# A nanobody against a bacterial isochorismatase-like protein

A loop leucine stands out in this site on a bacterial isochorismatase-like domain-containing protein, offering a greasy side chain on a surface that also carries charged and polar groups. The starting binder was a 116-residue nanobody (VHH). All structures and binding effects here were computational predictions, with no experimental measurements behind them.

Target sequence: MTTPPWIVDPATCALLVIDMQNDFVRAGFPMAVPMARERVSVMREVIDTCRGAGIPVIYTQHILYDTFDVSPLETAYIPRLRESGMRDGSHGAEIIDELAPEPGEMVIRKHRYDAFHNTPLHSVLNTIRGLRRVDTVIIIGTLTEACCESTARSAYMHDYRVAFIEDATGALSDSAQEATLRSIRGFFGRVLPASALTEELGG

Starting nanobody: QVQLVESGGGLVQPRGSLRLSCAASGFDSSGYWMSWYRQAPGKEREMVSTIGGWLDTTNYSDSVKGRFTISRDNAKNTVYLHMNSLKPEDTAVYYCNAETPSGNPWGQGTQVTVSS

Computed backbone of the complex, before any changes:
Amino acid sequence: MTTPPWIVDPATCALLVIDMQNDFVRAGFPMAVPMARERVSVMREVIDTCRGAGIPVIYTQHILYDTFDVSPLETAYIPRLRESGMRDGSHGAEIIDELAPEPGEMVIRKHRYDAFHNTPLHSVLNTIRGLRRVDTVIIIGTLTEACCESTARSAYMHDYRVAFIEDATGALSDSAQEATLRSIRGFFGRVLPASALTEELGG
Amino acid sequence: QVQLVESGGGLVQPRGSLRLSCAASGFDSSGYWMSWYRQAPGKEREMVSTIGGWLDTTNYSDSVKGRFTISRDNAKNTVYLHMNSLKPEDTAVYYCNAETPSGNPWGQGTQVTVSS
Repeated sequence: MTTPPWIVDPATCALLVIDMQNDFVRAGFPMAVPMARERVSVMREVIDTCRGAGIPVIYTQHILYDTFDVSPLETAYIPRLRESGMRDGSHGAEIIDELAPEPGEMVIRKHRYDAFHNTPLHSVLNTIRGLRRVDTVIIIGTLTEACCESTARSAYMHDYRVAFIEDATGALSDSAQEATLRSIRGFFGRVLPASALTEELGG
Repeated sequence: QVQLVESGGGLVQPRGSLRLSCAASGFDSSGYWMSWYRQAPGKEREMVSTIGGWLDTTNYSDSVKGRFTISRDNAKNTVYLHMNSLKPEDTAVYYCNAETPSGNPWGQGTQVTVSS
């Protein structure tokens, strides 16, 4: 057992719940991620633990429009998205009820995989604890290999410590999950199970 | 009405090959998660392979990796399981399953028997 280079400090962290929307989670939706659906209960435990520790919980929503193609490279690579998926105002774009934000919890709308890209996320992280600093982000949600990984890499580039929760993220395949975890563990942050996070938060 | 019909099972020699088909009707299966499961006598039903999402991402159980290939033909609304290098322990009833907006139907199954 190796000593981690830092531990998650509840006084200086924030939780990012990435794209847990009906289009990605519900069975029978074309964009469904079964691994993410299987892990909703673990994600809820992480959210509840963070709320109980006074840790800010921030959600993201990946949003596309019918009236304007806001992400033309995404729709070029995934042509099905020209017709449907993550549409503003749709049931599919809503965060799933099982993980619903509480009043006052921020929901950041984004149009790219990286939750920092052209969003207020960095400003929110700098101000969500008032004059106190956030130096650590905890990442759960989906897709592990796209939005979660892109956000983790970007958080690292902003000098945040990254706690990537391996059993509270969901990929399209086991191999995609393992590849992202290896990359994060090697270069961008820490990878830990939800149980280890709870232990570090004092709980 | 949503229906899945498996076919292509039979008796095959060890190290032989077989292709199973799962024909879907009553819905357009493209983009949805479709799976093959199997159940040997006295054993629990186990996942063999899945294909799904808008990228047709494939997954395989460890016991079949490298030997079985799942694929789909959207024009025929059909999912295939290409089984190579068959072993006696692959003997089972193979079932097709789908995740659809109206439920998760199962097919009736098709028997695969690999002679010892």

Numbering runs sequentially along each chain and follows no antibody scheme. The target's site comprised that leucine, L172, the other loop residues A27, G28, P30, M31, A32, I78, L143, E145 and S173, and the helical residues P34, R37, R80, D174 and A176.

In the starting model, the binder's CDR1 laid Y32 against target G28, F29 and P30, while W33 hydrogen-bonded to the target's A32 backbone and touched P34 and L172. In CDR2, W54 met target M31, I78 and L143, and T57 and N59 lay along target L172 and S173. CDR3 contributed a salt bridge from E99 to target R37 and a contact from P101 to target G28.

Every change below was made in the nanobody, and each trial was compared with the parent, the best design up to that point.

## Trial 1: G53Q and T100N

G53Q with T100N reduced predicted binding. In the parent, G53 in CDR2 had only grazed target P30, and T100 in CDR3 had brushed target A27 and G28. The variant could not be placed reliably. Glutamine may have needed room that glycine left free, but the two changes were not separated.

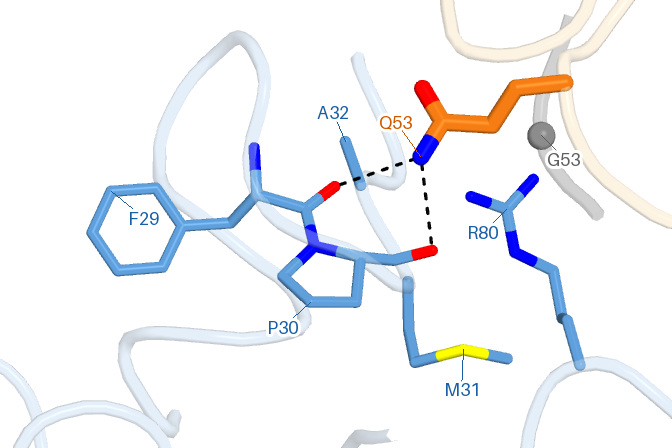
G53Q near target P30, M31 and R80, with the old side chain in gray, the new one in orange and target residues in blue. Here and below, any dashes link polar atoms that lie close in one sampled model; the text follows the consensus of the predictions, so the two can differ.

## Trial 2: G53A and P101T

Pairing G53A with P101T also ranked worse, and the binding geometry was again uncertain. Alanine added just a methyl group near target P30, while threonine replaced the rigid ring that had rested on target G28. With two substitutions at position 53 now in poorer designs, a need for glycine's small size or flexibility seemed plausible.

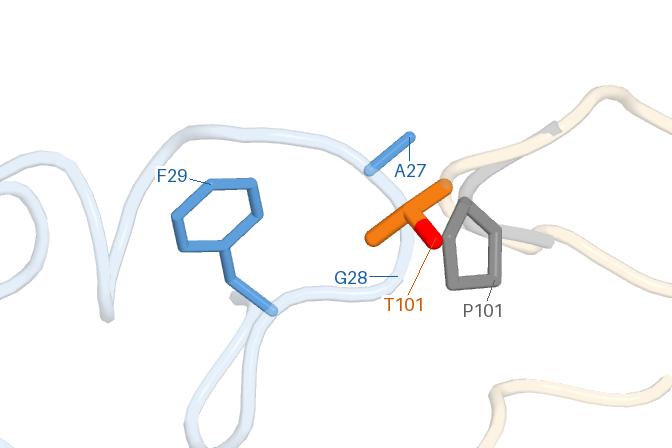
P101T beside target A27, G28 and F29.

## Trial 3: S30L and L55T

The S30L and L55T variant was predicted to bind more weakly. Both positions had been peripheral, with binder S30 close to target R80 and binder L55 skimming target I78 and L172. No dependable model of the complex emerged, and such faint original contacts did not explain the loss.

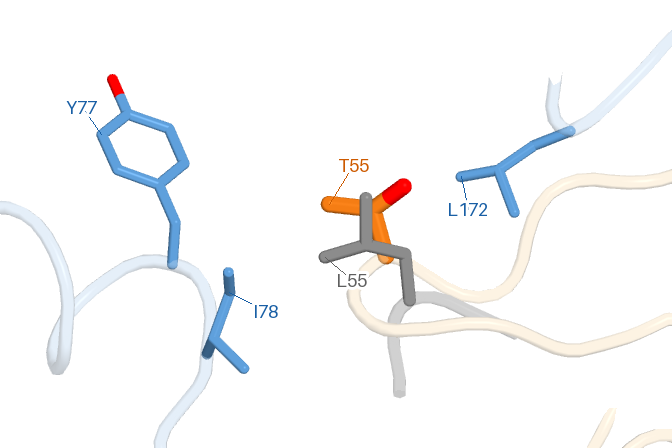
L55T with target Y77, I78 and L172.

## Trial 4: T57A and P101N

T57A together with P101N improved predicted binding. Alanine in CDR2 kept threonine's contact with target L172 but gave up S173, and asparagine stayed against target G28 as proline had.

Elsewhere, the binder's W54 and L55 settled against target L172 and its G53 backbone gained a hydrogen bond to target R80, while its Y32 left target F29 and P30. A smaller residue at 57 may have let CDR2 close around the leucine, although neither change was tested alone. This design became the parent.

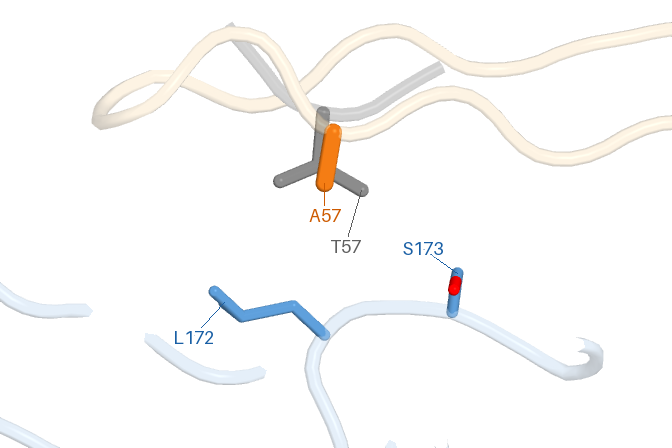
T57A next to target L172 and S173.

## Trial 5: Y32H and N59H

With Y32H and N59H, predicted binding was sharply reduced. In the parent, Y32 touched target G28, while N59 lay against target S173 and hydrogen-bonded to the D174 backbone. The variant had no trustworthy placement. Histidine can form hydrogen bonds, but its ring may not have reproduced the geometry of asparagine's amide.

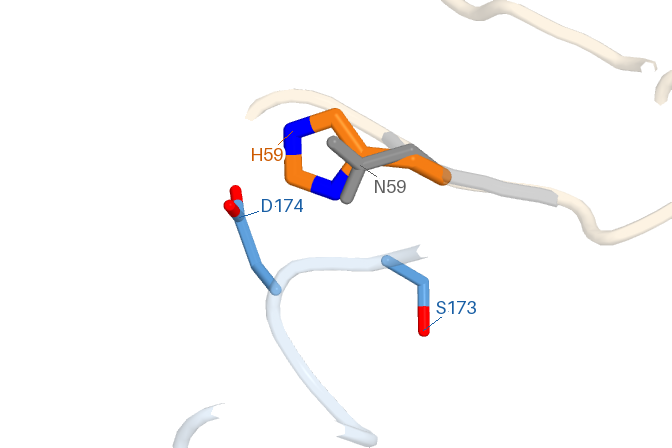
N59H near target S173 and D174, with the variant laid onto the parent's pose.

## Trial 6: W33V and N59H

Combining W33V with N59H ranked far worse and left the binding mode unresolved. Binder W33 had supplied both a hydrogen bond to the target's A32 backbone and a broad surface against P34 and L172. Valine has neither the indole NH nor the reach. Since N59H again disturbed the residue facing target S173 and D174, either change could have been responsible.

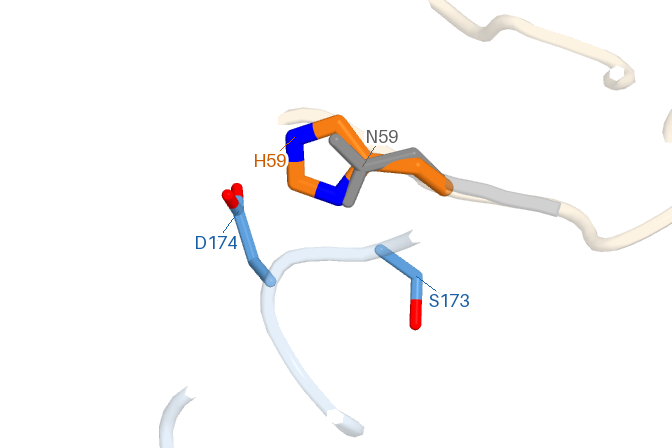
N59H in the W33V variant, overlaid on the parent's pose beside target S173 and D174.

## Trial 7: W54Y and T58L

The design carrying W54Y and T58L was predicted to bind much more weakly. Binder W54 had spanned target M31, I78, R80, L143 and L172 and hydrogen-bonded to the A32 backbone, whereas T58 had scarcely reached target S173. The variant could not be positioned with confidence. Tyrosine's single ring probably covered this largely nonpolar patch less well.

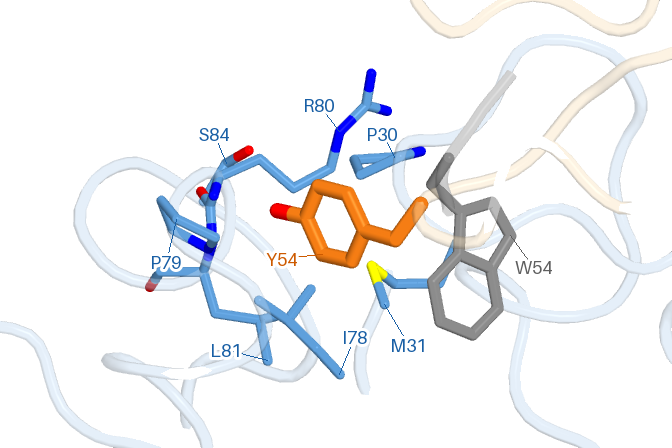
W54Y among target P30, M31, I78 and R80, with the variant superimposed on the parent's pose.

## Trial 8: S30M and T100P

S30M plus T100P greatly reduced predicted binding, leaving no reliable complex. Binder S30 had bonded to target R80 through its backbone, which methionine could in principle also do. T100 had only skirted target A27 and G28, but proline restricts the backbone and may have distorted CDR3 beside the E99 salt bridge.

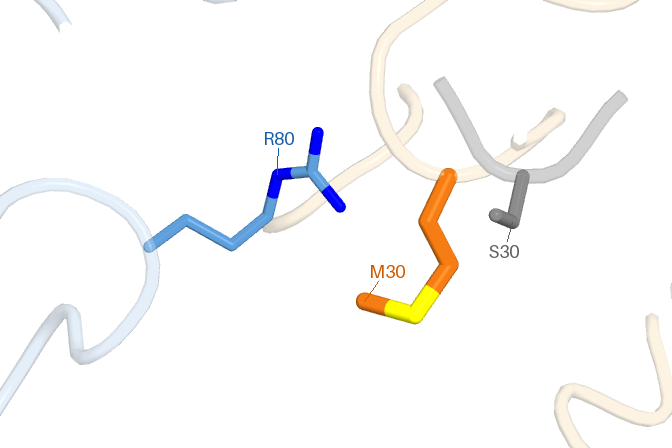
S30M beside target R80.

## Trial 9: T58L and N101T

T58L with N101T ranked worse. Leucine remained as marginal to target S173 as threonine had been, and T101 kept the target G28 contact while adding F29. The contacts therefore did not account for the decline. Both new residues could evidently sit in a modelled complex, which cast suspicion on their earlier partners, W54Y and G53A.

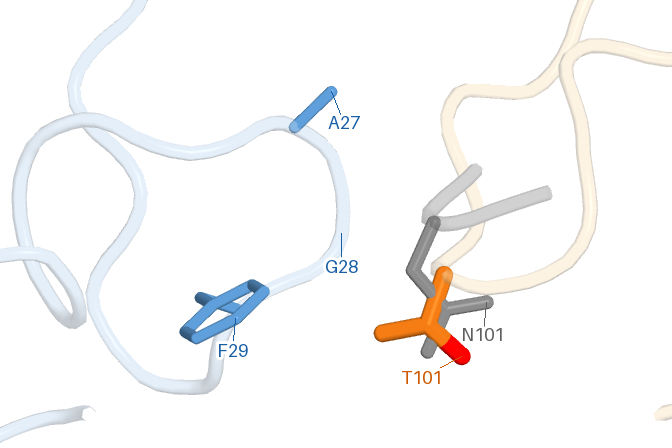
N101T against target A27, G28 and F29.

## Trial 10: G31S and N59S

Predicted binding fell steeply with G31S and N59S, and the model gave no credible arrangement. Binder G31 had lain at the fringe of target R80, while N59 had held the target's D174 backbone. Serine may have been too short to keep that bond. Both a larger and a smaller replacement for N59 had now fared badly, though always alongside another change.

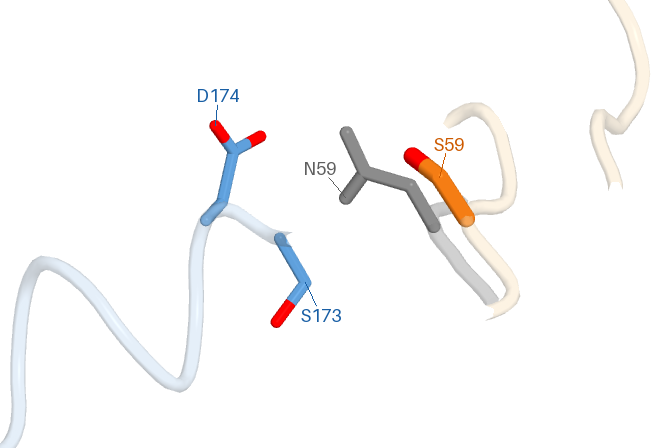
N59S facing target S173 and D174.

## Trial 11: A57W and E99Y

The A57W and E99Y pair ranked far worse. Tryptophan introduced a large ring where alanine had fitted against target L172, and tyrosine removed the negative charge paired with target R37. The variant's position was uncertain, so crowding and loss of the salt bridge both remained possible causes.

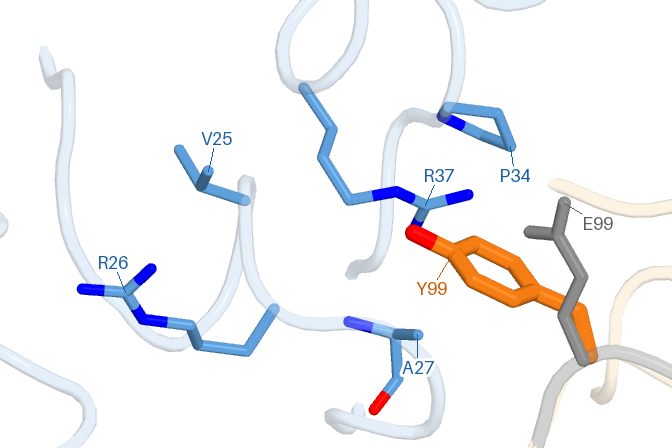
E99Y near target A27, P34 and R37, with the variant placed on the parent's pose.

## Trial 12: W54Y and T100H

W54Y, this time with T100H, was predicted to bind far more weakly and yielded no convincing complex. Binder T100 had made little contact with target A27 and G28. A second large loss with a different partner strengthened the inference that the patch around target M31, I78 and L143 suited tryptophan's larger ring system.

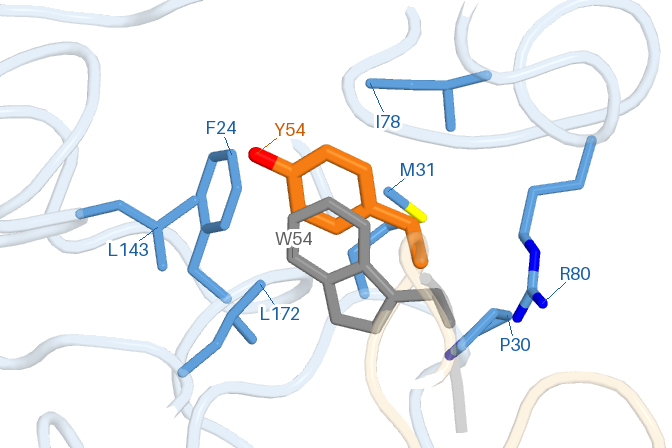
W54Y surrounded by target M31, I78, R80, L143 and L172.

## Trial 13: S30Y and T100I

S30Y and T100I left predicted binding essentially unchanged. Y30 preserved the backbone hydrogen bond to target R80, showing that the bond did not require serine, and I100 just reached target G28. Three other contacts disappeared without a net penalty: binder G53 with target R80, binder L55 with target L172, and binder N101 with target G28. The parent was retained.

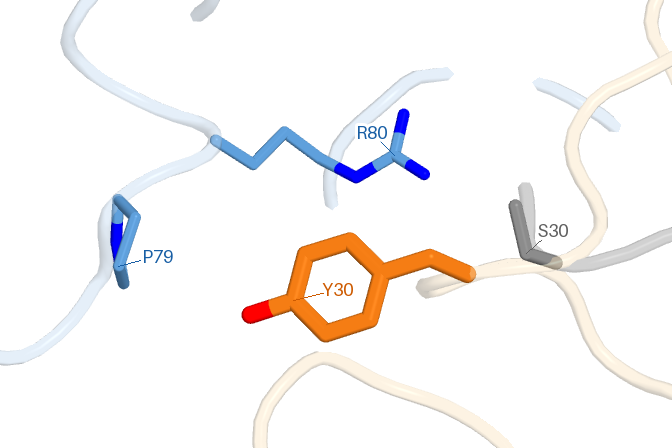
S30Y alongside target P79 and R80.

## Trial 14: W33M and L55Y

The variant with W33M and L55Y ranked much worse and could not be modelled reliably on the target. Methionine is hydrophobic but cannot donate tryptophan's hydrogen bond to the target's A32 backbone, nor offer a flat face to P34 and L172. Tyrosine also enlarged binder position 55 against target L172, so the cause remained ambiguous.

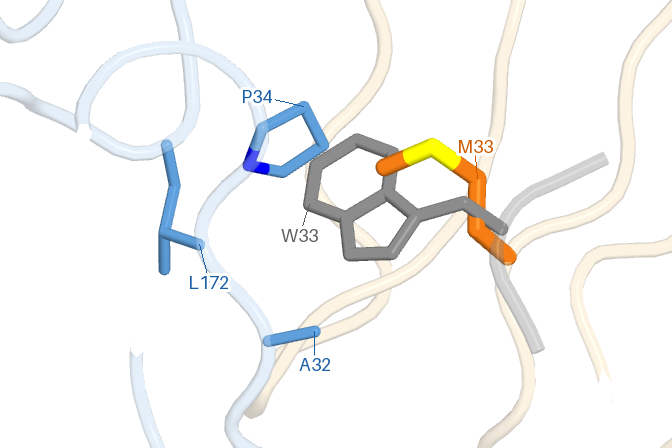
W33M near target A32, P34 and L172.

## Trial 15: G31L and Y32S

The design with G31L and Y32S in CDR1 was predicted to bind more tightly. L31 stayed at the edge of target R80, as glycine had, and S32 made no lasting target contact where tyrosine had touched G28. The binder also lost the G53 bond to target R80 and the close fit of L55 against target L172. These contacts did not explain the gain, but the tyrosine was evidently dispensable here. Both changes were carried into the new parent.

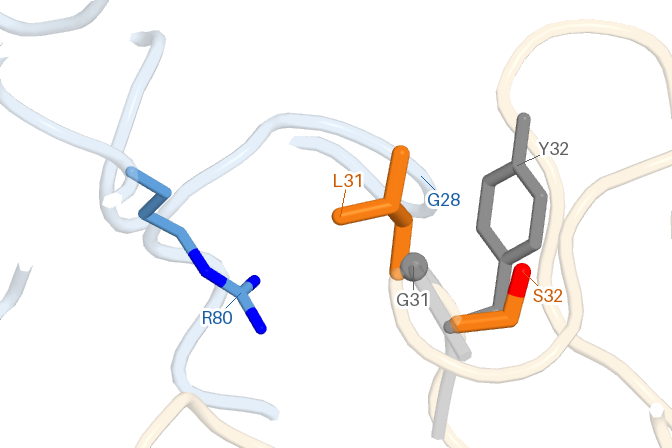
G31L and Y32S with target G28 and R80.

## Trial 16: L55Y and N101P

Predicted binding improved with L55Y and N101P. Where leucine had only brushed target L172, Y55 rested against it and hydrogen-bonded to target E145. Tyrosine plausibly suited this spot by offering a ring to the leucine and a hydroxyl to the carboxylate. P101 restored the starting residue and kept the target G28 contact.

Both changes were kept, and their contributions were not isolated. The result suggested that W33M had driven the loss in trial 14, although the parents differed.

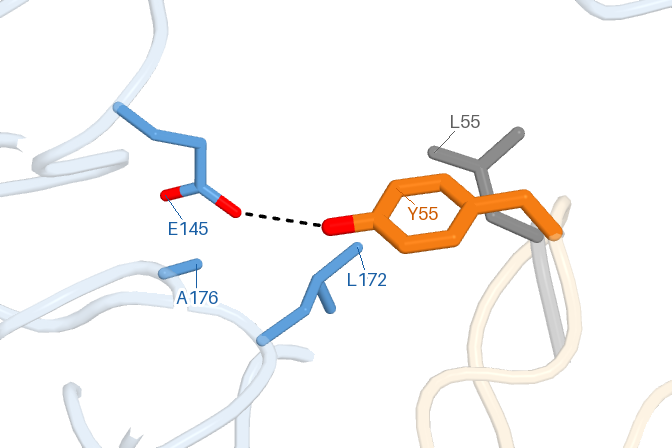
L55Y with target E145, L172 and A176.

## The resulting design

The design from trial 16 was the best overall. It ranked far better than the start and had a confidently predicted interface. Its net changes were G31L, Y32S, L55Y and T57A.

Final nanobody: QVQLVESGGGLVQPRGSLRLSCAASGFDSSLSWMSWYRQAPGKEREMVSTIGGWYDATNYSDSVKGRFTISRDNAKNTVYLHMNSLKPEDTAVYYCNAETPSGNPWGQGTQVTVSS

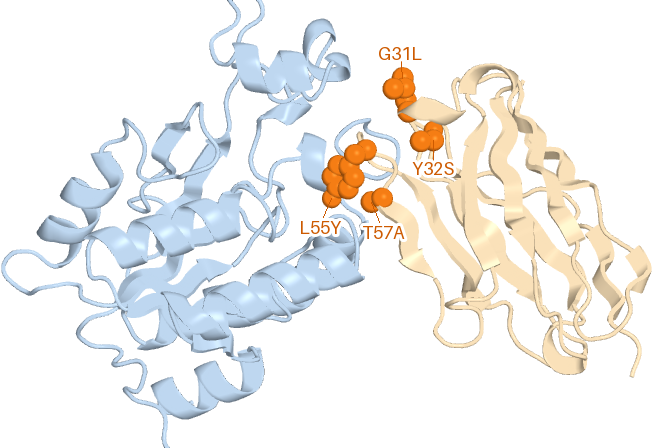
The whole final complex, with the target in pale blue, the binder in pale orange and side chains that differ from the start as orange spheres.

## What this target wants

The predictions favored a binder that surrounded target L172 with W33, W54, Y55 and A57. Tryptophan suited position 33, bonding to the target's A32 backbone, and position 54, covering target M31, I78 and L143. Position 55 did well with a hydroxyl-bearing ring that reached target E145, and position 57 with a small side chain.

Around this core, the models favored asparagine at binder position 59 for the target's L172 and D174 backbones, and an acidic residue at 99 for target R37. Binder position 30 engaged target R80 through its backbone, while proline or asparagine at 101 could rest on target G28. Leucine at 31 and serine at 32 were favored as a pair, for unclear reasons.

The predictions argued against replacing either interface tryptophan, G53 or N59, removing the charge at 99, or placing bulk at 57 or proline at 100. Because every trial combined two changes, these cautions remained inferences, best supported where several different pairs pointed the same way.